# Substitutions in a nanobody modelled against an IS3 family transposase

The target is an IS3 family transposase from Enterobacteriaceae, possibly a single domain of it: MKRLNAPDPYQLVKQVILRIYHQHKGRYGYRRIRLACRNEGILLNGKTIRKLMKELGISSLIRRKKYRAYRGEQRRT

The starting nanobody, numbered sequentially along its chain, is: EVKLVESGGGLVQPGGSLRLSCAASGSISSFSIMGWYRQTPGKQRDLVADIARGGTTNYGDSVKGRFTISRDNTKNTVYLQMNSLKPEDTAVYYCYGFIQGRGLYWGQGTQVTVSS

Structure prediction before any mutation:
Amino acid sequence: MKRLNAPDPYQLVKQVILRIYHQHKGRYGYRRIRLACRNEGILLNGKTIRKLMKELGISSLIRRKKYRAYRGEQRRT
Amino acid sequence: EVKLVESGGGLVQPGGSLRLSCAASGSISSFSIMGWYRQTPGKQRDLVADIARGGTTNYGDSVKGRFTISRDNTKNTVYLQMNSLKPEDTAVYYCYGFIQGRGLYWGQGTQVTVSS
């Protein structure tokens, strides 16, 4: 009866991620989810956050704007 | 070594209340998540409730509105206030804590019996 009675550690973290995602109306992508998790004491890298969000079937509802169209592009050094 | 010790279980009548406590020993930063699962004989373990360090809570559907989880991060202690108890709440209640990078820690469980 060893691991059959233990919850999956990722399931616990998935529930926190899901709560954060809905608290922010689905607007948060993995970078913001990661930061919010850190504030809850959950330290995961972005790859893991993206994996868990994919398993939950969630992604940011906000598409990234192209900032070049009207404001000019700031060249990266 | 990290140990989790539950207390507060017992026998209570339907409609009654009970307060569970779970204290962690060990000199670590606070658990990322602390909470409670319960085991009814012949059934799978159910999530009762958990709470993250910043206060985000999660409740099992069958206990929402009746149970309240809280934590004291300075004492590494989690509490479960159980109100409006029903016979189906009868179970062994297991405290658990999640430490990022180390995994899950479990208490030995405390019996809660709701019987008329």

All structures and binding changes described here are computed predictions, not measurements.

## Variant 1: R53→E

The CDR2 substitution R53→E in the binder is predicted to weaken binding to the target. It reverses a charge, but neither design can be placed reliably on the target, so no contact explains the difference. The starting design remains the baseline.

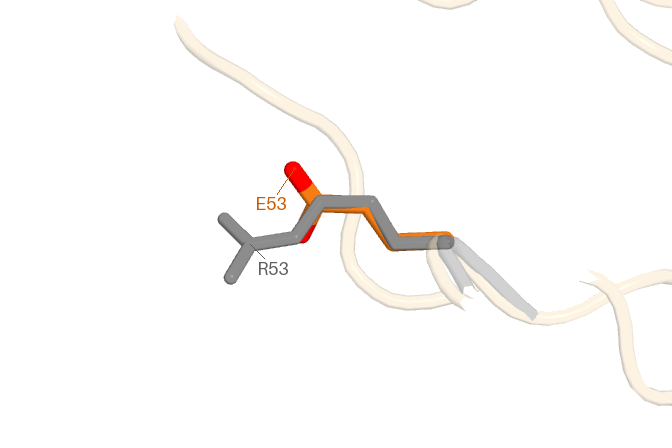
R53→E, with the old binder laid onto the new pose and no target residue near enough to draw; close-ups show old side chains in gray, new ones in orange and target residues in blue. The close-ups each come from a single predicted structure, whose polar contacts are dashed; a bond that most other predictions lack is treated as absent in the text.

## Variant 2: A52→Y

A52→Y, also in CDR2, improves predicted binding. A defined pose emerges, in which the tyrosine lies against target V16, E40 and I42 and hydrogen-bonds to target R19. Its ring plausibly covers a hydrophobic patch that alanine is too short to reach. This variant becomes the baseline.

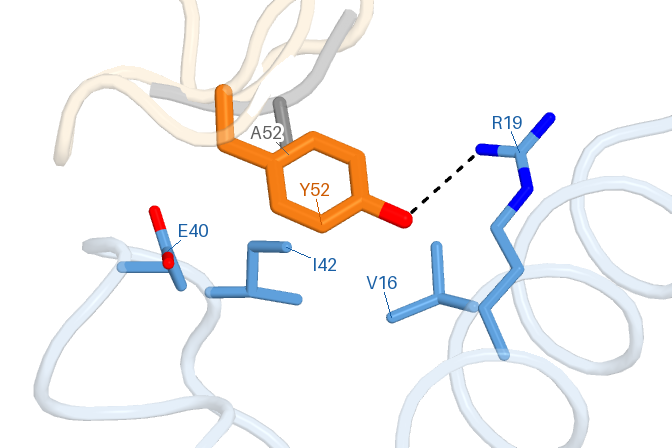
A52→Y with target V16, R19, E40 and I42.

## Variant 3: S32→R, I33→D, Y52→I, L104→Y

For this variant, spanning all three CDRs, predicted binding deteriorates sharply, and the pose becomes uncertain. In the baseline, binder S32 hydrogen-bonds to the target's G41 backbone and rests on I42, binder I33 contacts target L12 and I42, and binder L104 meets target D8 and P9. Placing aspartate among hydrophobic residues may be costly, as may losing the binder's Y52 ring, but the effects cannot be separated. None is kept.

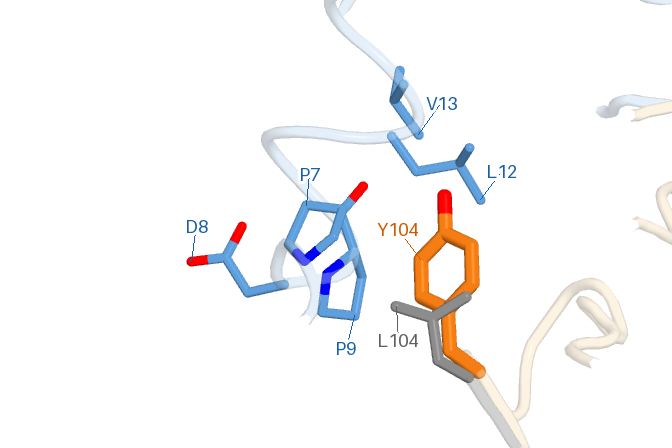
L104→Y, laid onto the earlier pose, with target P7, D8, P9, L12 and V13.

## Variant 4: D50→Y, G54→H, T56→H, Y96→A

These substitutions yield a binder expected to grip the target more firmly than the baseline does. In CDR2, position 50 trades a salt bridge with target R19 for packing on target V16. H54 leans on target E40, where glycine made hydrogen bonds through its backbone, and H56 keeps threonine's hydrogen bond to E40 while adding packing. CDR3 position 96 only grazes target L12, before and after.

The pose shifts: binder I33, Y37 and L47 gain contacts with target V13, L12 and Q15, respectively. Binder Y37 leaves target P7, F98 leaves target L12, and Y52 loses its bond to target R19. A better fit along the target helix may outweigh these losses. All four substitutions enter the baseline.

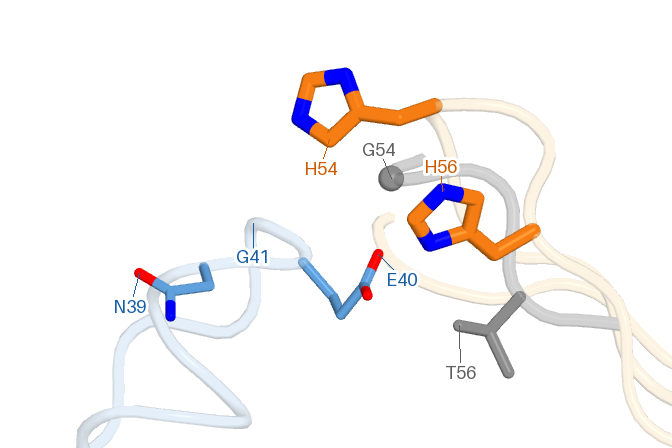
G54→H and T56→H with target N39, E40 and G41.

## Variant 5: A96→Y

The CDR3 reversion A96→Y in the binder is predicted to weaken binding greatly, leaving no dependable pose. Alanine makes only marginal contact with target L12, so its value probably lies in being small. Tyrosine was accommodated in the earlier pose but may not fit the shifted one. A96 stays.

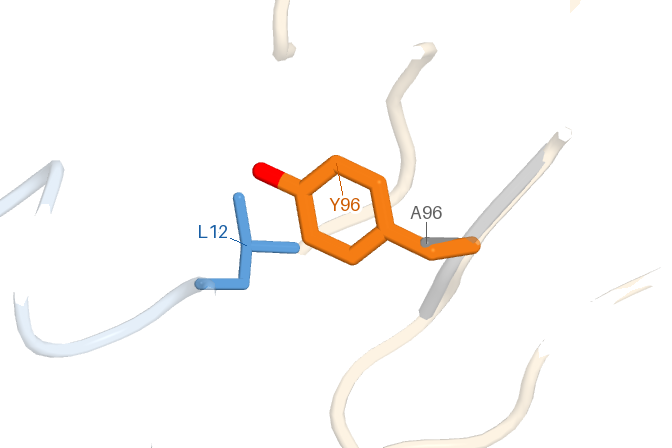
A96→Y, laid onto the earlier pose, with target L12.

## Variant 6: N58→D

N58→D in CDR2 weakens predicted binding. Both side chains lie against target R19, and aspartate adds a salt bridge to it, but asparagine's hydrogen bond to target Q23 disappears. An exposed ion pair competes with water and may not repay that loss. N58 is retained.

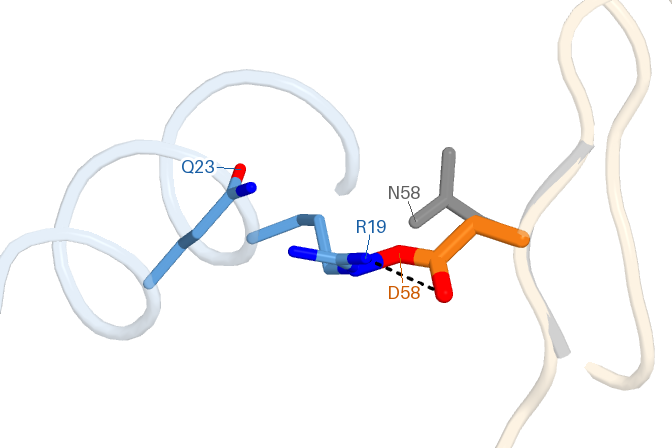
N58→D with target R19 and Q23.

## Variant 7: I33→Y

For the I33→Y variant, modelled binding deteriorates severely, and the binder cannot be placed with confidence. This CDR1 isoleucine nestles among target L12, V13, V16 and I42. A long, rigid ring with a polar tip is probably a poor match for that close aliphatic setting. I33 stays.

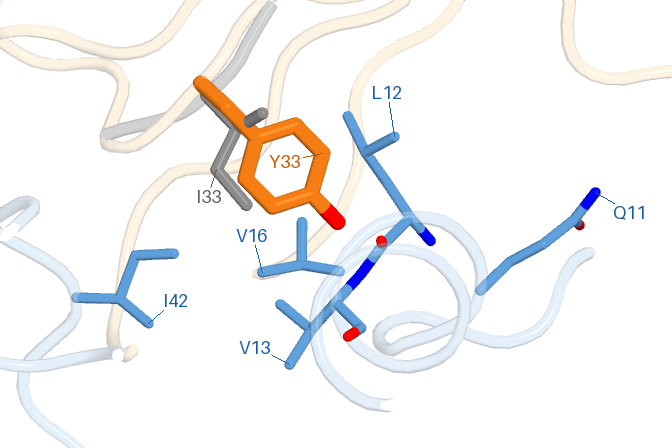
I33→Y, laid onto the earlier pose, with target Q11, L12, V13, V16 and I42.

## Variant 8: Y52→R, N58→S, Y59→M, L104→I

This set yields a binder predicted to hold the target far less firmly than the baseline, with no settled pose. Each original residue touches the target: Y52 at V16, E40 and I42, N58 at R19 and Q23, Y59 through a backbone hydrogen bond to R19, and L104 at P9 and L12. Arginine may sit poorly on the hydrophobic patch, though no substitution is tested alone. All are discarded.

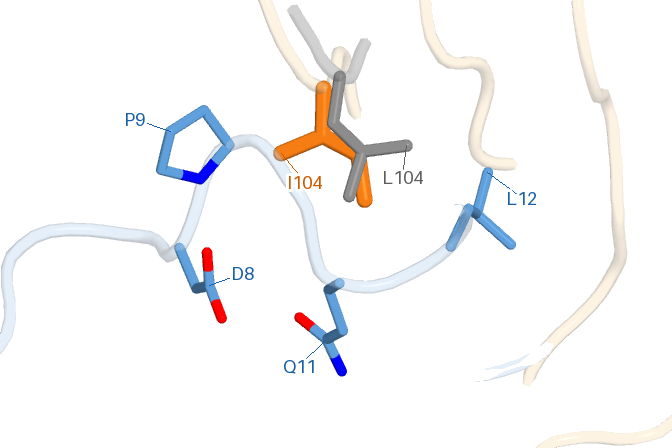
L104→I with target D8, P9, Q11 and L12.

## Variant 9: Q100→N

The CDR3 substitution Q100→N in the binder is expected to strengthen binding. Glutamine lies against target I42 and L43 and hydrogen-bonds to the L43 backbone. Asparagine preserves these contacts and adds a bond to the target's G41 backbone, although binder I33 slips off target V13. The shorter amide seems better spaced for this loop, and it joins the baseline.

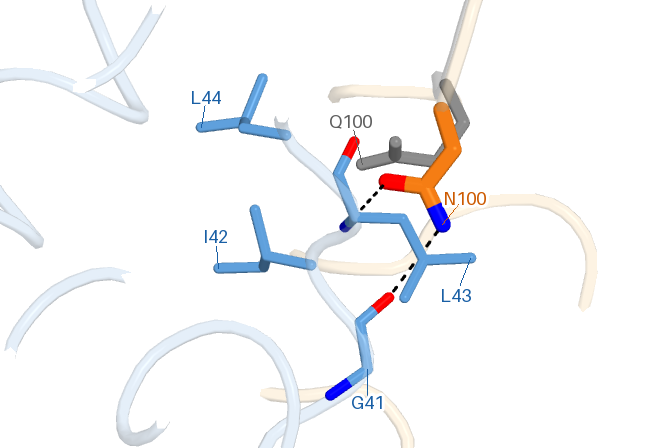
Q100→N with target G41, I42, L43 and L44.

## Variant 10: N100→S

N100→S greatly weakens predicted binding. Serine still packs against target L43 and bonds to its backbone, but loses target G41 and I42. A new backbone hydrogen bond between binder L104 and target P9 does not compensate. The small hydroxyl apparently cannot span the loop as the amide does, so N100 remains.

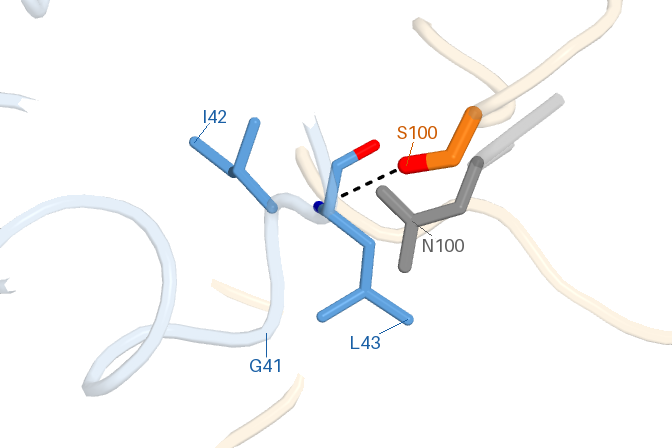
N100→S with target G41, I42 and L43.

## Variant 11: Y50→V

For the Y50→V variant, computed binding falls steeply, and the pose is no longer reliable. The binder's tyrosine covers target L12 and V16. Valine is hydrophobic but probably too short to fill the same space. Y50 is kept.

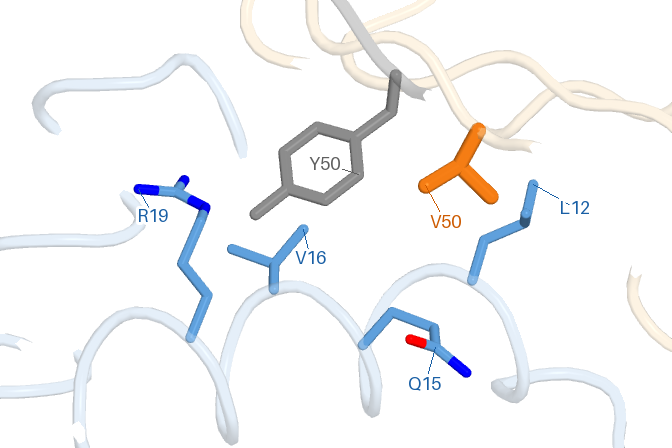
Y50→V with target L12, Q15, V16 and R19.

## Variant 12: S32→Q, Y52→M

This pair yields a binder expected to grip more firmly than the baseline. In CDR1, serine's packing on target I42 gives way to glutamine's glancing contact with G41 and I42. Methionine keeps tyrosine's contacts with target V16 and I42 but not E40.

Nearby, binder Y50 gains packing on target Q15 and a hydrogen bond to R19, and binder I33 regains target V13. Binder H56 loses its bond to target E40, and N100 its packing on target I42. Flexible methionine may let its neighbours settle, but the gain belongs to the pair, and both enter the baseline.

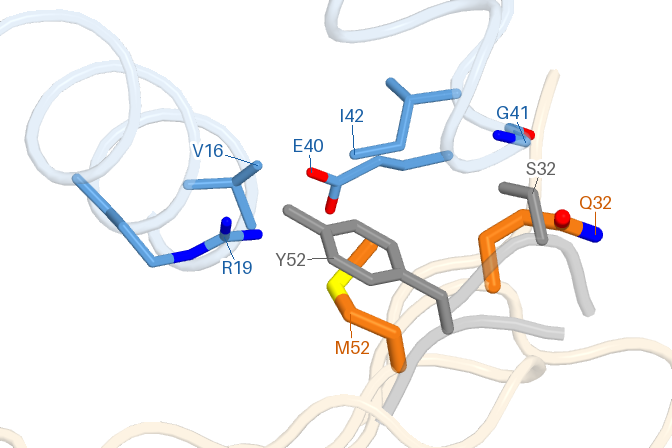
Y52→M and S32→Q with target V16, R19, E40, G41 and I42.

## Variant 13: G97→T

The CDR3 substitution G97→T in the binder leaves predicted binding essentially as it is. Either residue only brushes target L12. Binder Q32, Y50 and F98 gain packing on target G41, L12 and L44, respectively, while binder I33 loses target V13 and V16, and M52 loses V16. These changes may cancel out, and G97 stays.

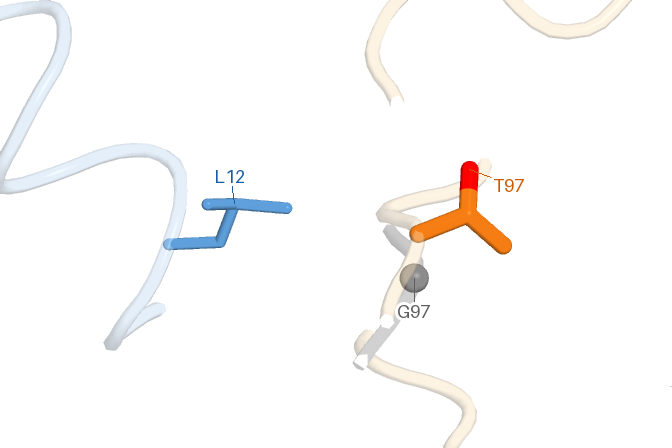
G97→T with target L12.

## Variant 14: Y50→F, N100→L, L104→I, Y105→V

Together these substitutions weaken predicted binding. Binder F50 still lies on target Q15 and V16, but packs on R19 without a hydrogen bond. Binder L100 contacts target L43 and L44 yet cannot make asparagine's bonds to the loop backbone. Binder I104 keeps target P9 and L12 and adds a backbone bond to P9, while position 105 has no lasting contact either way.

Binder H54 gains a bond to the target's N39 backbone, and M52 leaves target I42. The lost side-chain hydrogen bonds are a plausible but unisolated cause. The baseline is unchanged.

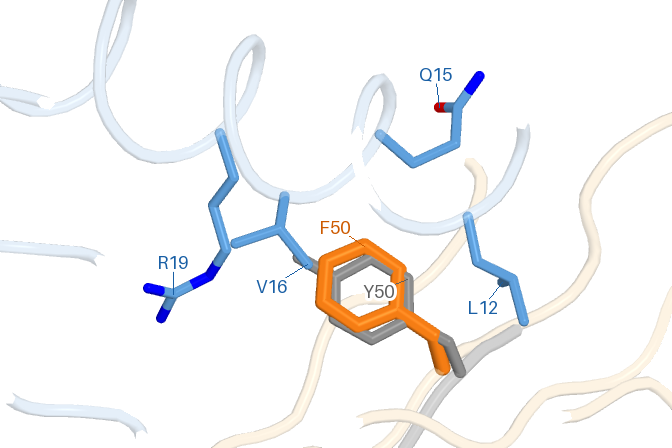
Y50→F with target L12, Q15, V16 and R19.

## Variant 15: Y50→Q

For the Y50→Q variant, binding to the target probably deteriorates. Glutamine hydrogen-bonds to the target's L12 backbone, and binder A96 closes onto L12, but tyrosine's contacts with target Q15, V16 and R19 are gone. As with valine, the likely shortfall is the ring's broad surface. Y50 remains.

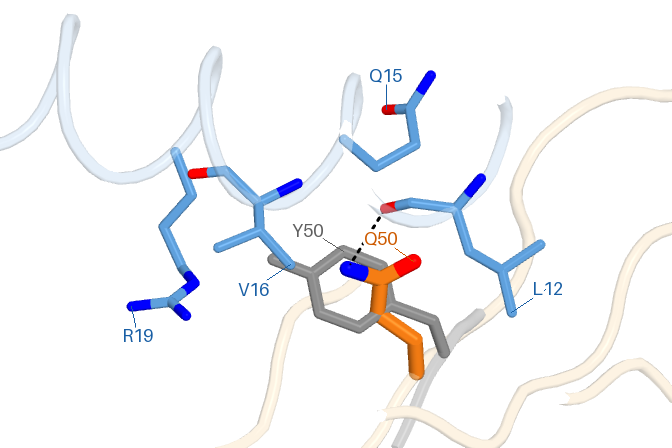
Y50→Q with target L12, Q15, V16 and R19.

## Variant 16: N58→D, Y105→M

This pair yields a binder predicted to grip about as firmly as the baseline. Binder N58 rests on target R19, whereas aspartate only skims it, and position 105 stays without a persistent contact. In this baseline, N58 has no bond to target Q23 to lose, which may explain the milder result than in variant 6. Neither substitution is adopted.

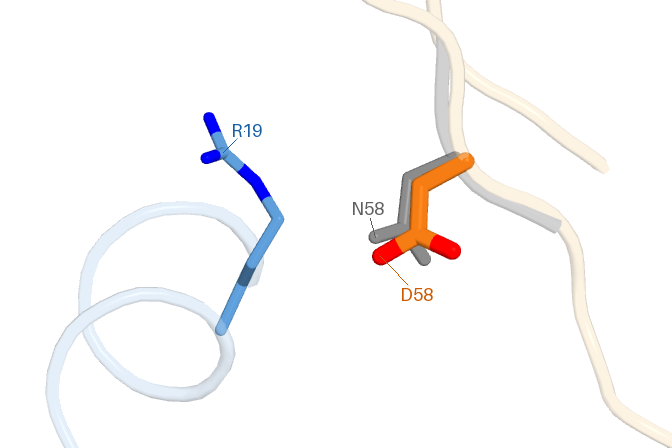
N58→D with target R19.

## Variant 17: I33→Y, L104→P

The substitutions I33→Y and L104→P in the binder are predicted to weaken binding drastically, and the pose is unresolved. Binder I33 had contacted target L12, V13, V16 and I42, and binder L104 target P9 and L12. Proline could distort CDR3, but I33→Y alone was similarly damaging in variant 7 and may suffice. Neither is kept.

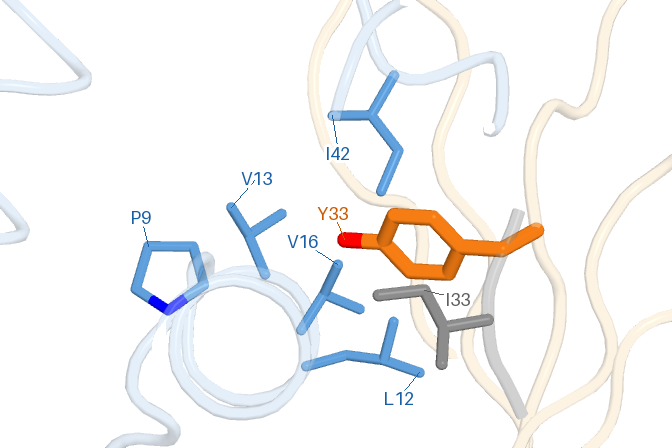
I33→Y, laid onto the earlier pose, with target P9, L12, V13, V16 and I42.

## Variant 18: Y50→F, F98→L

Y50→F with F98→L greatly weakens modelled binding. Binder F50 again exchanges the hydrogen bond to target R19 for packing. In CDR3, F98 spans target Y10, L12 and V13, but leucine reaches only V13. Binder Q32 gains packing on target G41 and H56 a bond to E40, while binder I33 and M52 lose target V13 and I42, respectively.

The smaller decline in variant 14, which also carries Y50→F, suggests that the ring at position 98 matters, without proving it. Both original residues stay.

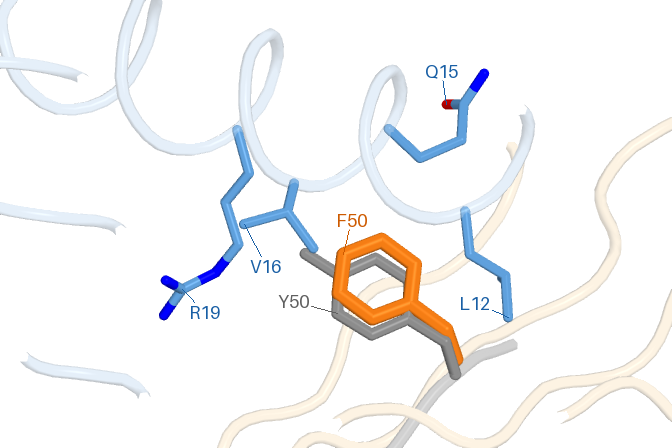
Y50→F with target L12, Q15, V16 and R19.

## Variant 19: H56→F

For the H56→F variant, binding probably persists nearly unchanged. Either ring lies against target R19, although binder N58 loses its own contact with that residue. A flat side chain seems sufficient here, polar or not. H56 is retained.

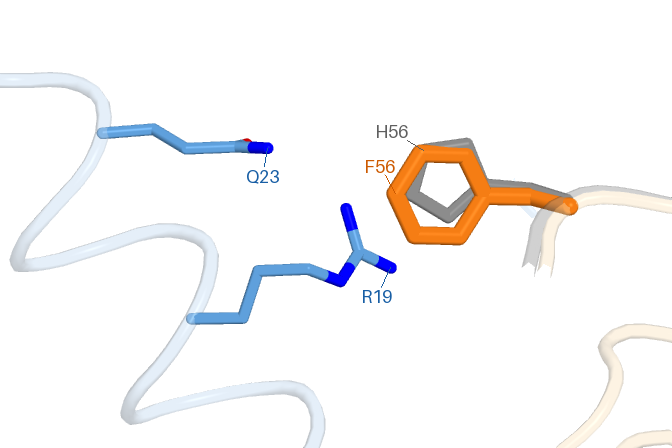
H56→F with target R19 and Q23.

## The resulting design

The best design is variant 12, which carries S32→Q, D50→Y, A52→M, G54→H, T56→H, Y96→A and Q100→N. It has a confidently modelled interface and far better predicted binding than the starting nanobody.

Its sequence is: EVKLVESGGGLVQPGGSLRLSCAASGSISSFQIMGWYRQTPGKQRDLVAYIMRHGHTNYGDSVKGRFTISRDNTKNTVYLQMNSLKPEDTAVYYCAGFINGRGLYWGQGTQVTVSS

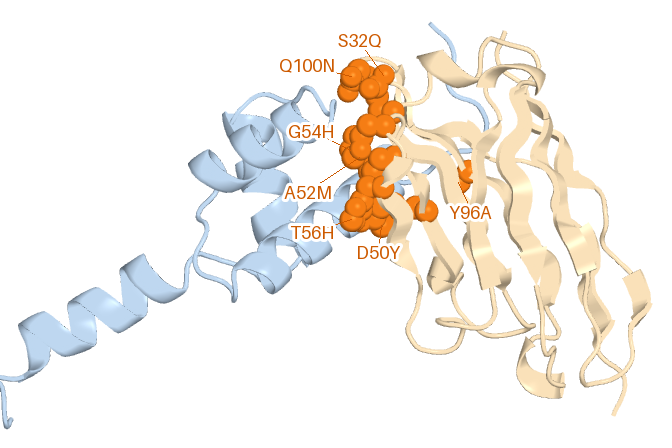
The final complex, with the target in pale blue, the binder in pale orange and side chains that differ from the start as orange spheres.

## What the predictions favor

The predictions favor hydrophobic coverage of target L12, V13, V16 and I42. Binder position 33 suits a compact aliphatic side chain such as isoleucine, and position 52 a sizeable, largely nonpolar one such as methionine or tyrosine. Binder F98 and L104 extend this coverage to target Y10 and P9, while framework residues Y37, L47 and W106 lie along target Q11, L12 and Q15.

Two binder positions combine packing with hydrogen bonding. Tyrosine is favored at 50, where it covers target Q15 and V16 and bonds to R19. Asparagine is favored at 100, where it bridges the backbone of target G41 and L43. Position 96 does better with alanine in this pose, and position 56 accepts histidine or phenylalanine against target R19.

The predictions argue against tyrosine at binder positions 33 and 96, valine or glutamine at 50, serine at 100 and, less certainly, leucine at 98. They show no reward for placing an acid at 58 beside target R19.